Nanobody substitutions against a Clostridium perfringens XRE family regulator

A tyrosine one residue from the end of the target chain is the only aromatic side chain on the surface discussed here, a largely helical patch where lysines and arginines mingle with leucines and a few acidic and polar residues. The target was an XRE family transcriptional regulator from Clostridium perfringens, possibly a single domain of it, and the binder was a 122-residue nanobody.

Target sequence: MIMKINNKEYIDKVNELRMLRKRLKLSLKQVGENLNISRSALSQFEAFRATLSNENIKKYERLLEKIQTYR

Starting nanobody: EVQLQASGGGFVQPGGSLRLSCAASGATLSNYSPGWFRQAPGKEREFVSAILRLGPILHYYADSVKGRFTISRDNSKNTVYLQMNSLRAEDTATYYCAWQDSIGLGGGRFYWGQGTQVTVSS

The two are predicted to dock like this:
């Protein structure tokens, strides 16, 4: 199992993204389709079993921020 | 100047259907993320549905309307639609269309249309 357990900022960011996704009622499938990332890769990312590129993490954050402007 | 005109509201029985339209002038729909909102008397305006343009297109719905409402658009007519099926009394509200500038990240400016009344009653 690969984890980035020595970076509190990273862990906080992943948890924030997961909680916001759930609050916005977005499935991993919906996010993955929009970001062109597999549902499995996103699931592993949110479970701290794998990471995404910095570019994809930023795209995930930007997607959620945009959706929030509607809610 | 961006101008939005919503239409298609009316009176309908529970279980019925309505289709709302929102046409724009002064802006090209393909550059925006359009959405629908509604407001019942005495309540805050609430989100209904949107087409978000952040990479691939995402059709997004409030839980209360999922499976009953469908948002769509026709870029050639510069128009956004909301097909409302299986309507319930709780769907009674003034419906507003709004288009958000989707070119940048974060909060873009919203342009709002005039509301159209939807009343669902026996």
């Amino acid at each position: 199992m690969i984890m980035k357990i020595n970076n509190k900022e990273y862990i906080d960011k992943v948890n924030e993204l997961r909680m916001l996704r759930k609050r916005l009622k977005l499935s991993l499938k919906q996010v993955g389709e929009n970001l062109n990332i597999s549902r499995s890769a996103l699931s592993q990312f949110e479970a701290f079993r794998a990471t995404l590129s910095n570019e994809n993490i930023k795209k995930y954050e930007r997607l959620l921020e945009k959706i929030q402007t509607y809610r | 100047e961006v101008q939005l005109q919503a239409s298609g509201g009316g009176f309908v029985q529970p279980g019925g259907s309505l289709r709302l339209s929102c046409a724009a002038s002064g802006a090209t729909l393909s550059n925006y993320s359009p959405g629908w909102f509604r407001q019942a008397p005495g309540k805050e305006r609430e989100f209904v549905s949107a087409i978000l343009r952040l990479g691939p297109i995402l059709h997004y719905y409030a839980d209360s309307v999922k499976g009953r409402f469908t948002i769509s658009r026709d870029n050639s007519k510069n128009t956004v639609y909301l097909q409302m099926n299986s309507l319930r009394a709780e769907d009674t509200a003034t419906y507003y269309c709004a288009w958000q500038d989707s070119i940048g990240l974060g909060g873009g400016r919203f342009y709002w249309g005039q509301g159209t009344q939807v009343t669902v009653s026996s």

All structures and outcomes here were computed, and none was measured in an assay. Residues are numbered sequentially along each chain, not by an antibody scheme. Every substitution was made in the nanobody, and each mutant was compared with the working design, the best one up to that point. The starting nanobody could not be placed reliably on the target.

1. Q100L, in CDR3, reduced predicted binding. Neither the glutamine nor the leucine version settled into a trustworthy pose, so there were no contacts to explain the difference. The starting sequence remained the working design.

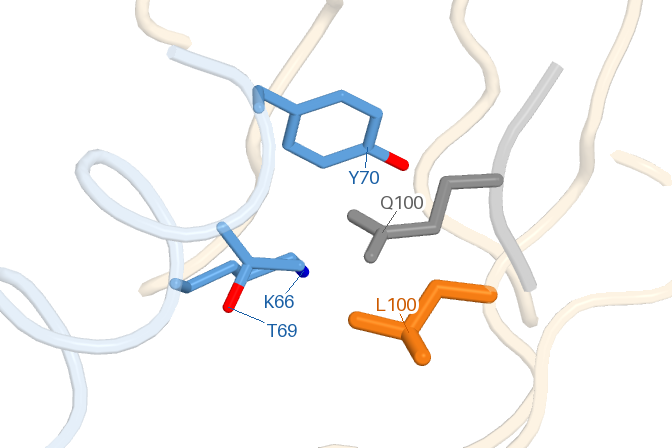
Q100L near target K66, T69 and Y70, with the old side chain in gray, the new one in orange and target residues in blue, as in all the close-ups. Here and below, any dashes link polar atoms that lie close in one sampled model; the text goes by what most predictions agree on, which may be fewer bonds.

2. L52W, in CDR2, was predicted to be harmful and was dropped. Exchanging leucine for a much larger aromatic side chain left the position of the nanobody uncertain, and again no structural reason could be given.

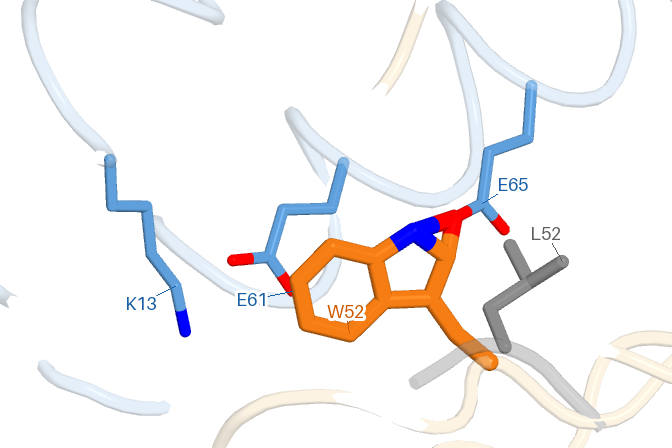
L52W with target K13, E61 and E65, the old binder laid onto the new pose.

3. S33D/L52I/G55D/P56R greatly improved predicted binding and became the working design. A defined interface appeared. In CDR1, D33 formed a salt bridge with target K66 and a backbone hydrogen bond to target Y70. In CDR2, I52 lay against target K66, I67 and Y70, D55 paired with target K59, and R56 hydrogen-bonded to target N34 and N36. Two carboxylates meeting two lysines, with a hydrophobic side chain alongside, was a plausible fit for this basic helix, though no single substitution could be credited.

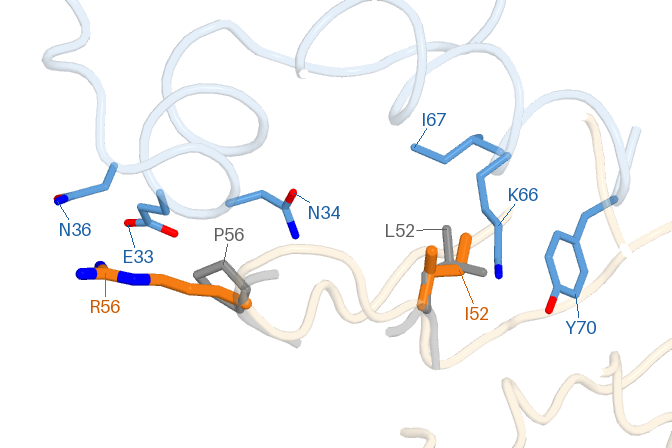
L52I and P56R with target E33, N34, N36, K66, I67 and Y70.

4. With D33R the modelled interaction got much weaker, and the mutant was discarded. The aspartate had engaged target K66 and Y70, whereas with arginine the whole pose became unreliable. The likely cause was a long, positively charged side chain placed beside the lysine that had been its predecessor's partner.

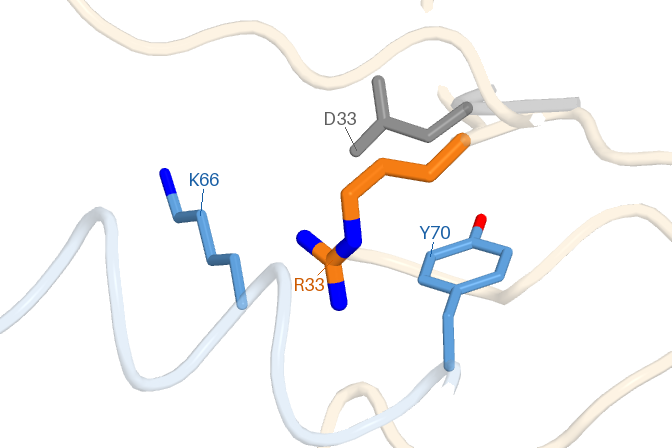
D33R with target K66 and Y70.

5. R53T/L54I/G108L improved predicted binding, and all three were carried forward. L54 had touched target R62 and L63, while I54 also reached N34, L35 and K59, suggesting that the branched side chain fitted well among the leucines and the aliphatic stems of the basic residues. In CDR3, L108 met target E65 and T69, where glycine had made no lasting contact. Position 53 stayed marginal, brushing target N34 instead of K66. Binder I52 and D55 gained backbone hydrogen bonds to target N34, although binder L58 left target I67. The share of each substitution was not resolved.

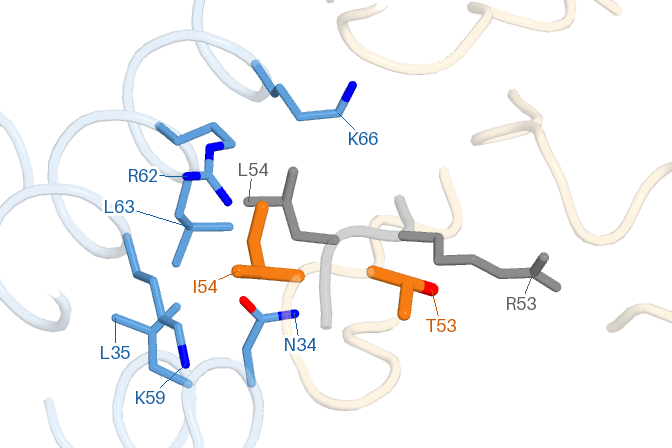
L54I and R53T with target N34, L35, K59, R62, L63 and K66.

6. I103S, in CDR3, left predicted binding essentially unchanged, and the working design kept its isoleucine. Both side chains only grazed target R62, and the loss of a contact between binder R56 and target E33 had no evident cost. Position 103 seemed too peripheral for its size or polarity to matter much.

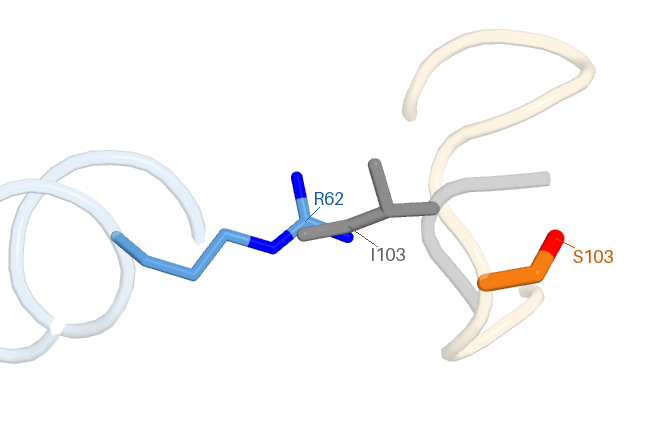
I103S with target R62.

7. P34F/I54F/R56K/F110N was predicted to be harmful and was not kept. F54 touched the same target residues as the isoleucine had, but K56 retained only a backbone hydrogen bond to target N34, giving up the arginine's contacts with E33 and N36. N110 lost the phenylalanine's hold on target T69 and Y70, and binder F34 did not keep even the proline's slight contact with Y70. Framework F37 also came away from that tyrosine, although binder D33 now lay against it. Thinner contact at both ends of the interface could have explained the result, but the blame could not be divided.

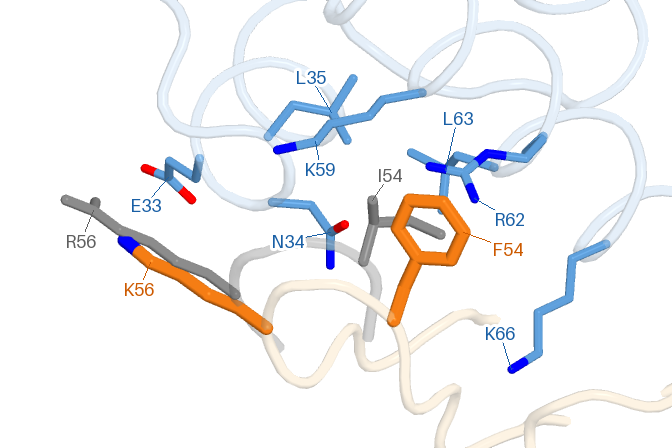
I54F and R56K with target E33, N34, L35, K59, R62, L63 and K66.

8. Predicted binding was reduced by I54D, so isoleucine stayed. It had spanned target N34, L35, K59, R62 and L63, and the aspartate touched only L35. Binder I52 and Q100 also lost contacts with target K66. With K59 and R62 so near, an acid might have looked attractive, but it formed no salt bridge. This spot appeared to favor nonpolar contact with the stems of those residues over pairing with their charged tips.

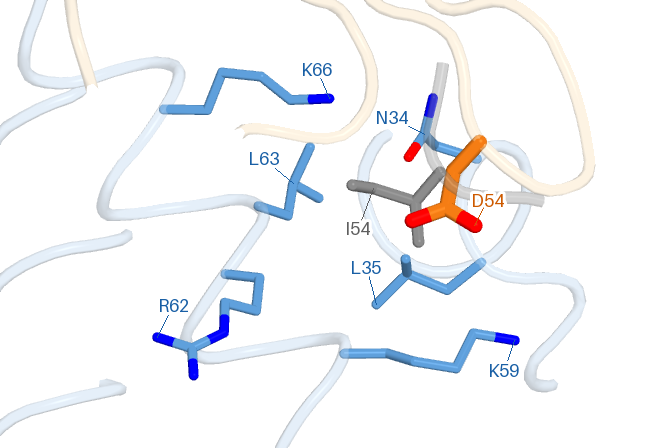
I54D with target N34, L35, K59, R62, L63 and K66.

9. D33Y weakened the modelled interaction and was set aside. The tyrosine still rested against target K66 and kept the backbone hydrogen bond to target Y70, but the salt bridge was gone, as was the hydrogen bond from binder Q100 to K66. Together with the larger penalty for arginine, this suggested that the negative charge at position 33 mattered beyond simple contact.

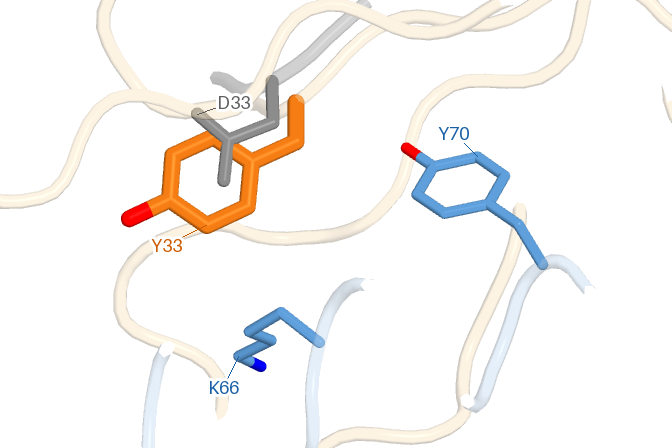
D33Y with target K66 and Y70.

10. L108P was predicted to be harmless but brought no gain, and leucine was retained. Proline gave up the contacts with target E65 and T69, and framework Y60 lost its contact with target R71. Meanwhile binder T53 and I54 picked up target K66, and binder Q100 moved its hydrogen bond from K66 to Y70. These gains may have offset the losses; in any case, the leucine's contacts looked dispensable.

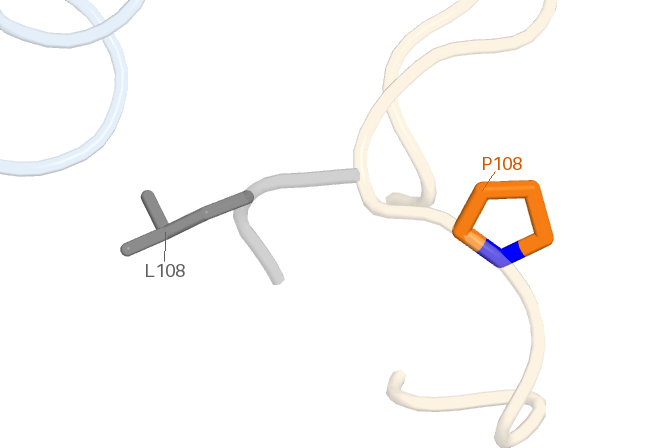
L108P, with the old binder laid onto the new pose and no target residue near enough to be drawn.

11. Q100L, now made in the working design of mutant 5, improved predicted binding and was adopted. The glutamine had hydrogen-bonded to target K66 and T69 while touching Y70. Leucine traded those bonds for nonpolar contact with K66 and Y70. Binder P34 and G35 gained backbone hydrogen bonds to Y70, and binder T53 gained one to K66, while binder I52 slipped off target I67. The same substitution had been unfavorable in the starting nanobody, so its benefit probably depended on a pose that already held it against the lysine stem and tyrosine ring.

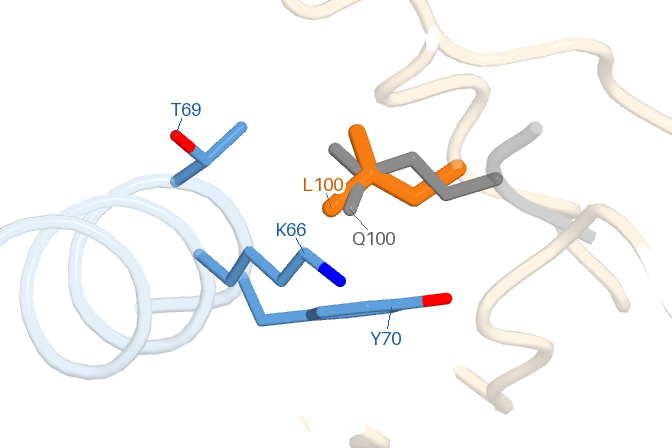
Q100L with target K66, T69 and Y70.

12. With F110L, in CDR3, the modelled interaction stayed about as strong, and the working design was left alone. Leucine covered target T69 and Y70 just as phenylalanine had. Nearby, binder L100 reached T69 and the hydrogen bonds from CDR3 to target R62 were rearranged. A hydrophobic side chain appeared sufficient at 110, with no need for an aromatic ring.

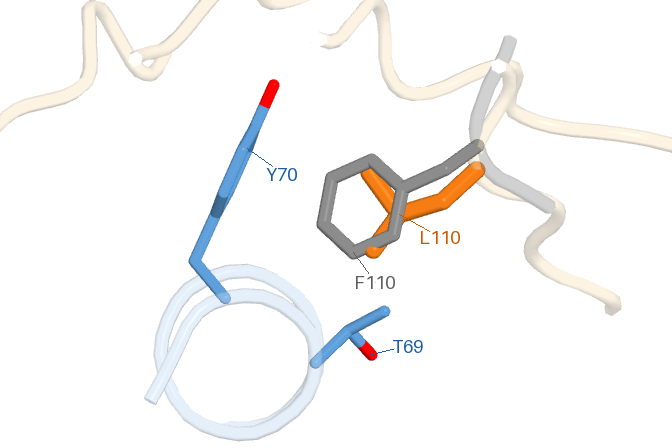
F110L with target T69 and Y70.

13. I54Y sharply reduced predicted binding and was rejected. The tyrosine kept target L35, K59 and R62 but lost N34, L63 and K66, all of which the isoleucine had touched. The disturbance reached CDR1, where D33 lost close contact with target K66, and P34 and G35 lost their backbone hydrogen bonds to target Y70. Phenylalanine had kept the local contacts in mutant 7, so ring size alone was an incomplete explanation. The added length and polarity of the hydroxyl may have prevented proper seating.

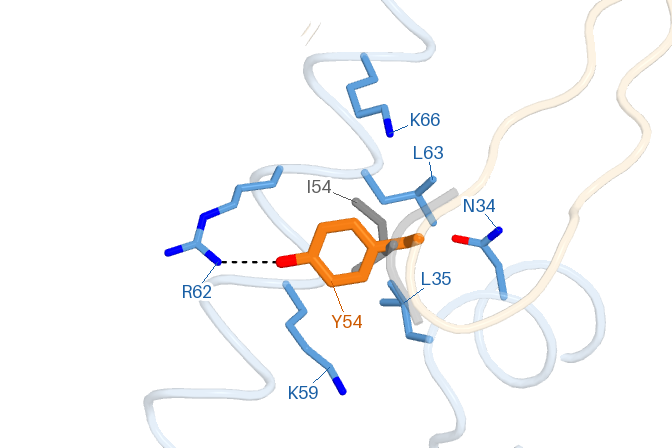
I54Y with target N34, L35, K59, R62, L63 and K66.

14. A50S, in CDR2, was predicted to be harmful, and alanine stayed. Both residues touched target Y70, but with serine the backbone hydrogen bond between binder A98 and that tyrosine disappeared, while binder I52 regained target I67. The contact changes were small and explained the result only in part. A hydroxyl may have been unwelcome in the mostly nonpolar space around the ring.

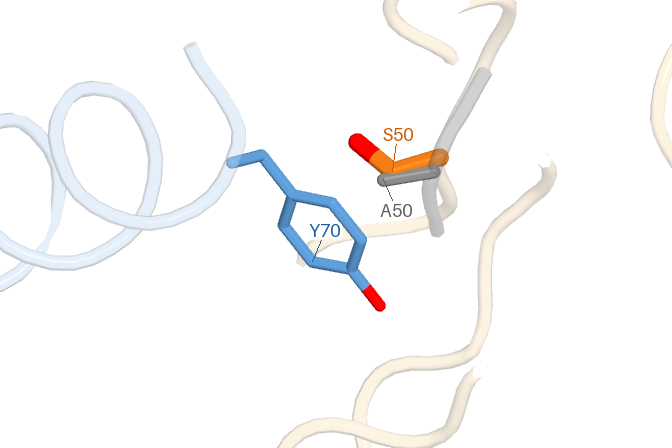
A50S with target Y70.

15. The modelled interaction got weaker with P34Y/R56Y/G104Y/F110Y, and none of these was carried forward. Y56 preserved the backbone hydrogen bonds to target N34 and touched E33 and N36, while Y104, like the glycine, found no steady partner. The clearer losses surrounded target Y70. Binder Y34 lacked the proline's backbone hydrogen bond to it, Y110 only skimmed it and T69, and binder G35 and F37 lost their contacts with it. New contacts from binder D33 apparently did not compensate, though no one substitution could be held responsible.

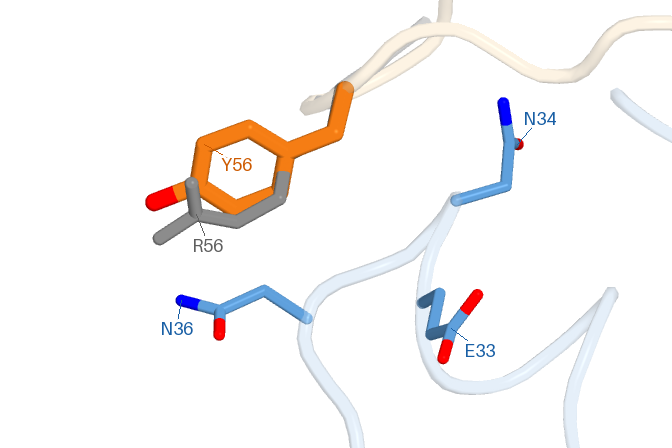
R56Y with target E33, N34 and N36.

16. I57P, in CDR2, was predicted to be helpful and entered the working design. Proline, like isoleucine, made only glancing contact with target N34, so direct contact did not explain the gain. The changes lay elsewhere: framework D63 reached target K25, and binder G106 and L108 engaged target R62, while binder P34 and S102 lost backbone hydrogen bonds to target Y70 and R62, respectively. Proline may have restrained CDR2 in a suitable shape, but that remained an inference.

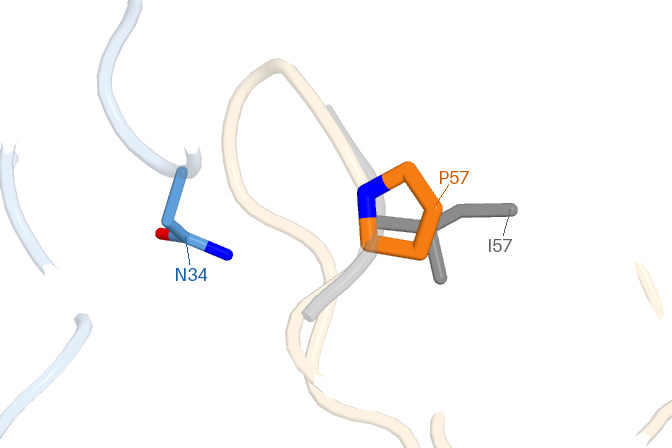
I57P with target N34.

17. D33W/A50W/D55M/G107Q made the modelled interaction far weaker and was discarded. No dependable pose remained. The mutant removed both aspartates that had paired with target K66 and K59, put tryptophan where a small alanine had met target Y70, and enlarged a glycine lying just by target R62. Lost charge pairing and crowding around the tyrosine were both plausible causes, and they could not be separated.

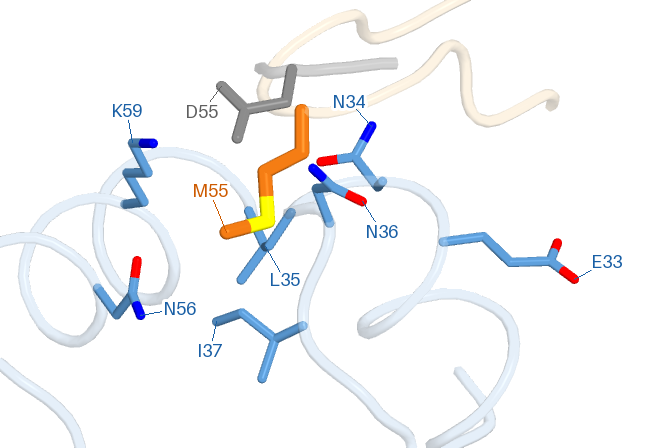
D55M with target E33, N34, L35, N36, I37, N56 and K59, the mutant laid onto the earlier design's pose.

18. Predicted binding fell steeply with D33A/G35K/L108F, which was not kept. A33 made no persistent contact, forfeiting the salt bridge to target K66. Binder K35 hydrogen-bonded to the backbone of target K66 and T69, replacing the glycine's bond to Y70. F108 kept target E65, K66 and T69 but lost R62. Binder A50 and I52 both left target Y70, and framework F47 left target R71. The lysine may have displaced the tyrosine from its niche, although the missing aspartate could also have accounted for much of the loss.

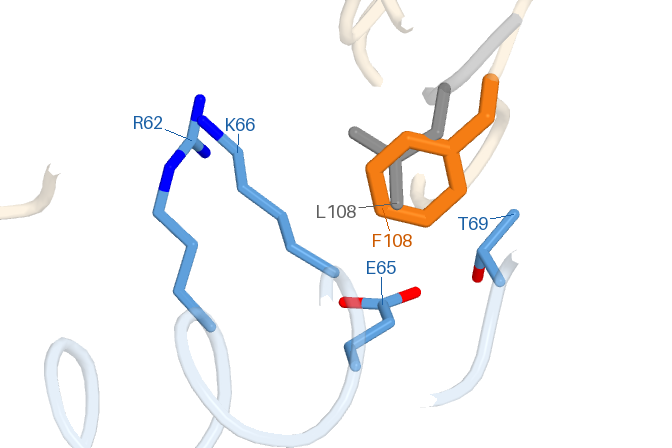
L108F with target R62, E65, K66 and T69.

The best design overall was mutant 16, which carried S33D/L52I/R53T/L54I/G55D/P56R/I57P/Q100L/G108L. Its predicted binding was far better than that of the starting nanobody, and its interface was modelled with confidence.

Final nanobody: EVQLQASGGGFVQPGGSLRLSCAASGATLSNYDPGWFRQAPGKEREFVSAIITIDRPLHYYADSVKGRFTISRDNSKNTVYLQMNSLRAEDTATYYCAWLDSIGLGGLRFYWGQGTQVTVSS

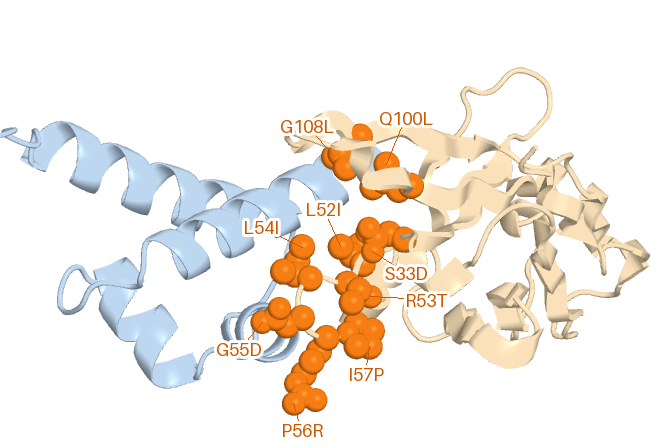
The whole final complex, with the target in pale blue, the nanobody in pale orange and side chains that differ from the start as orange spheres.

Taken together, the predictions favored a binder that enclosed target Y70 and paired with the lysines of the same helix. The tyrosine was surrounded by binder F37, F47, A50, I52, L100 and F110, with backbone hydrogen bonds from D33, G35 and A98. Alanine was preferred to serine at 50, leucine to glutamine at 100 once the pose was established, and either phenylalanine or leucine served at 110. Aspartate at 33, facing target K66, was the best-supported charge preference. D55 paired similarly with target K59, and framework D63 with target K25, though neither was tested alone.

In CDR2, the predictions favored a branched aliphatic residue at 54, lying among target L35, L63 and the stems of K59, R62 and K66, together with backbone hydrogen bonds to target N34 and proline at 57. Framework Y60 extended the interface to target L26, I67 and R71, while positions 103 and 108 tolerated the single changes tried. The models argued against removing or reversing the charge at 33, placing aspartate or tyrosine at 54, and, less certainly because those substitutions came in groups, adding bulk at 34, 35 or 50 around target Y70.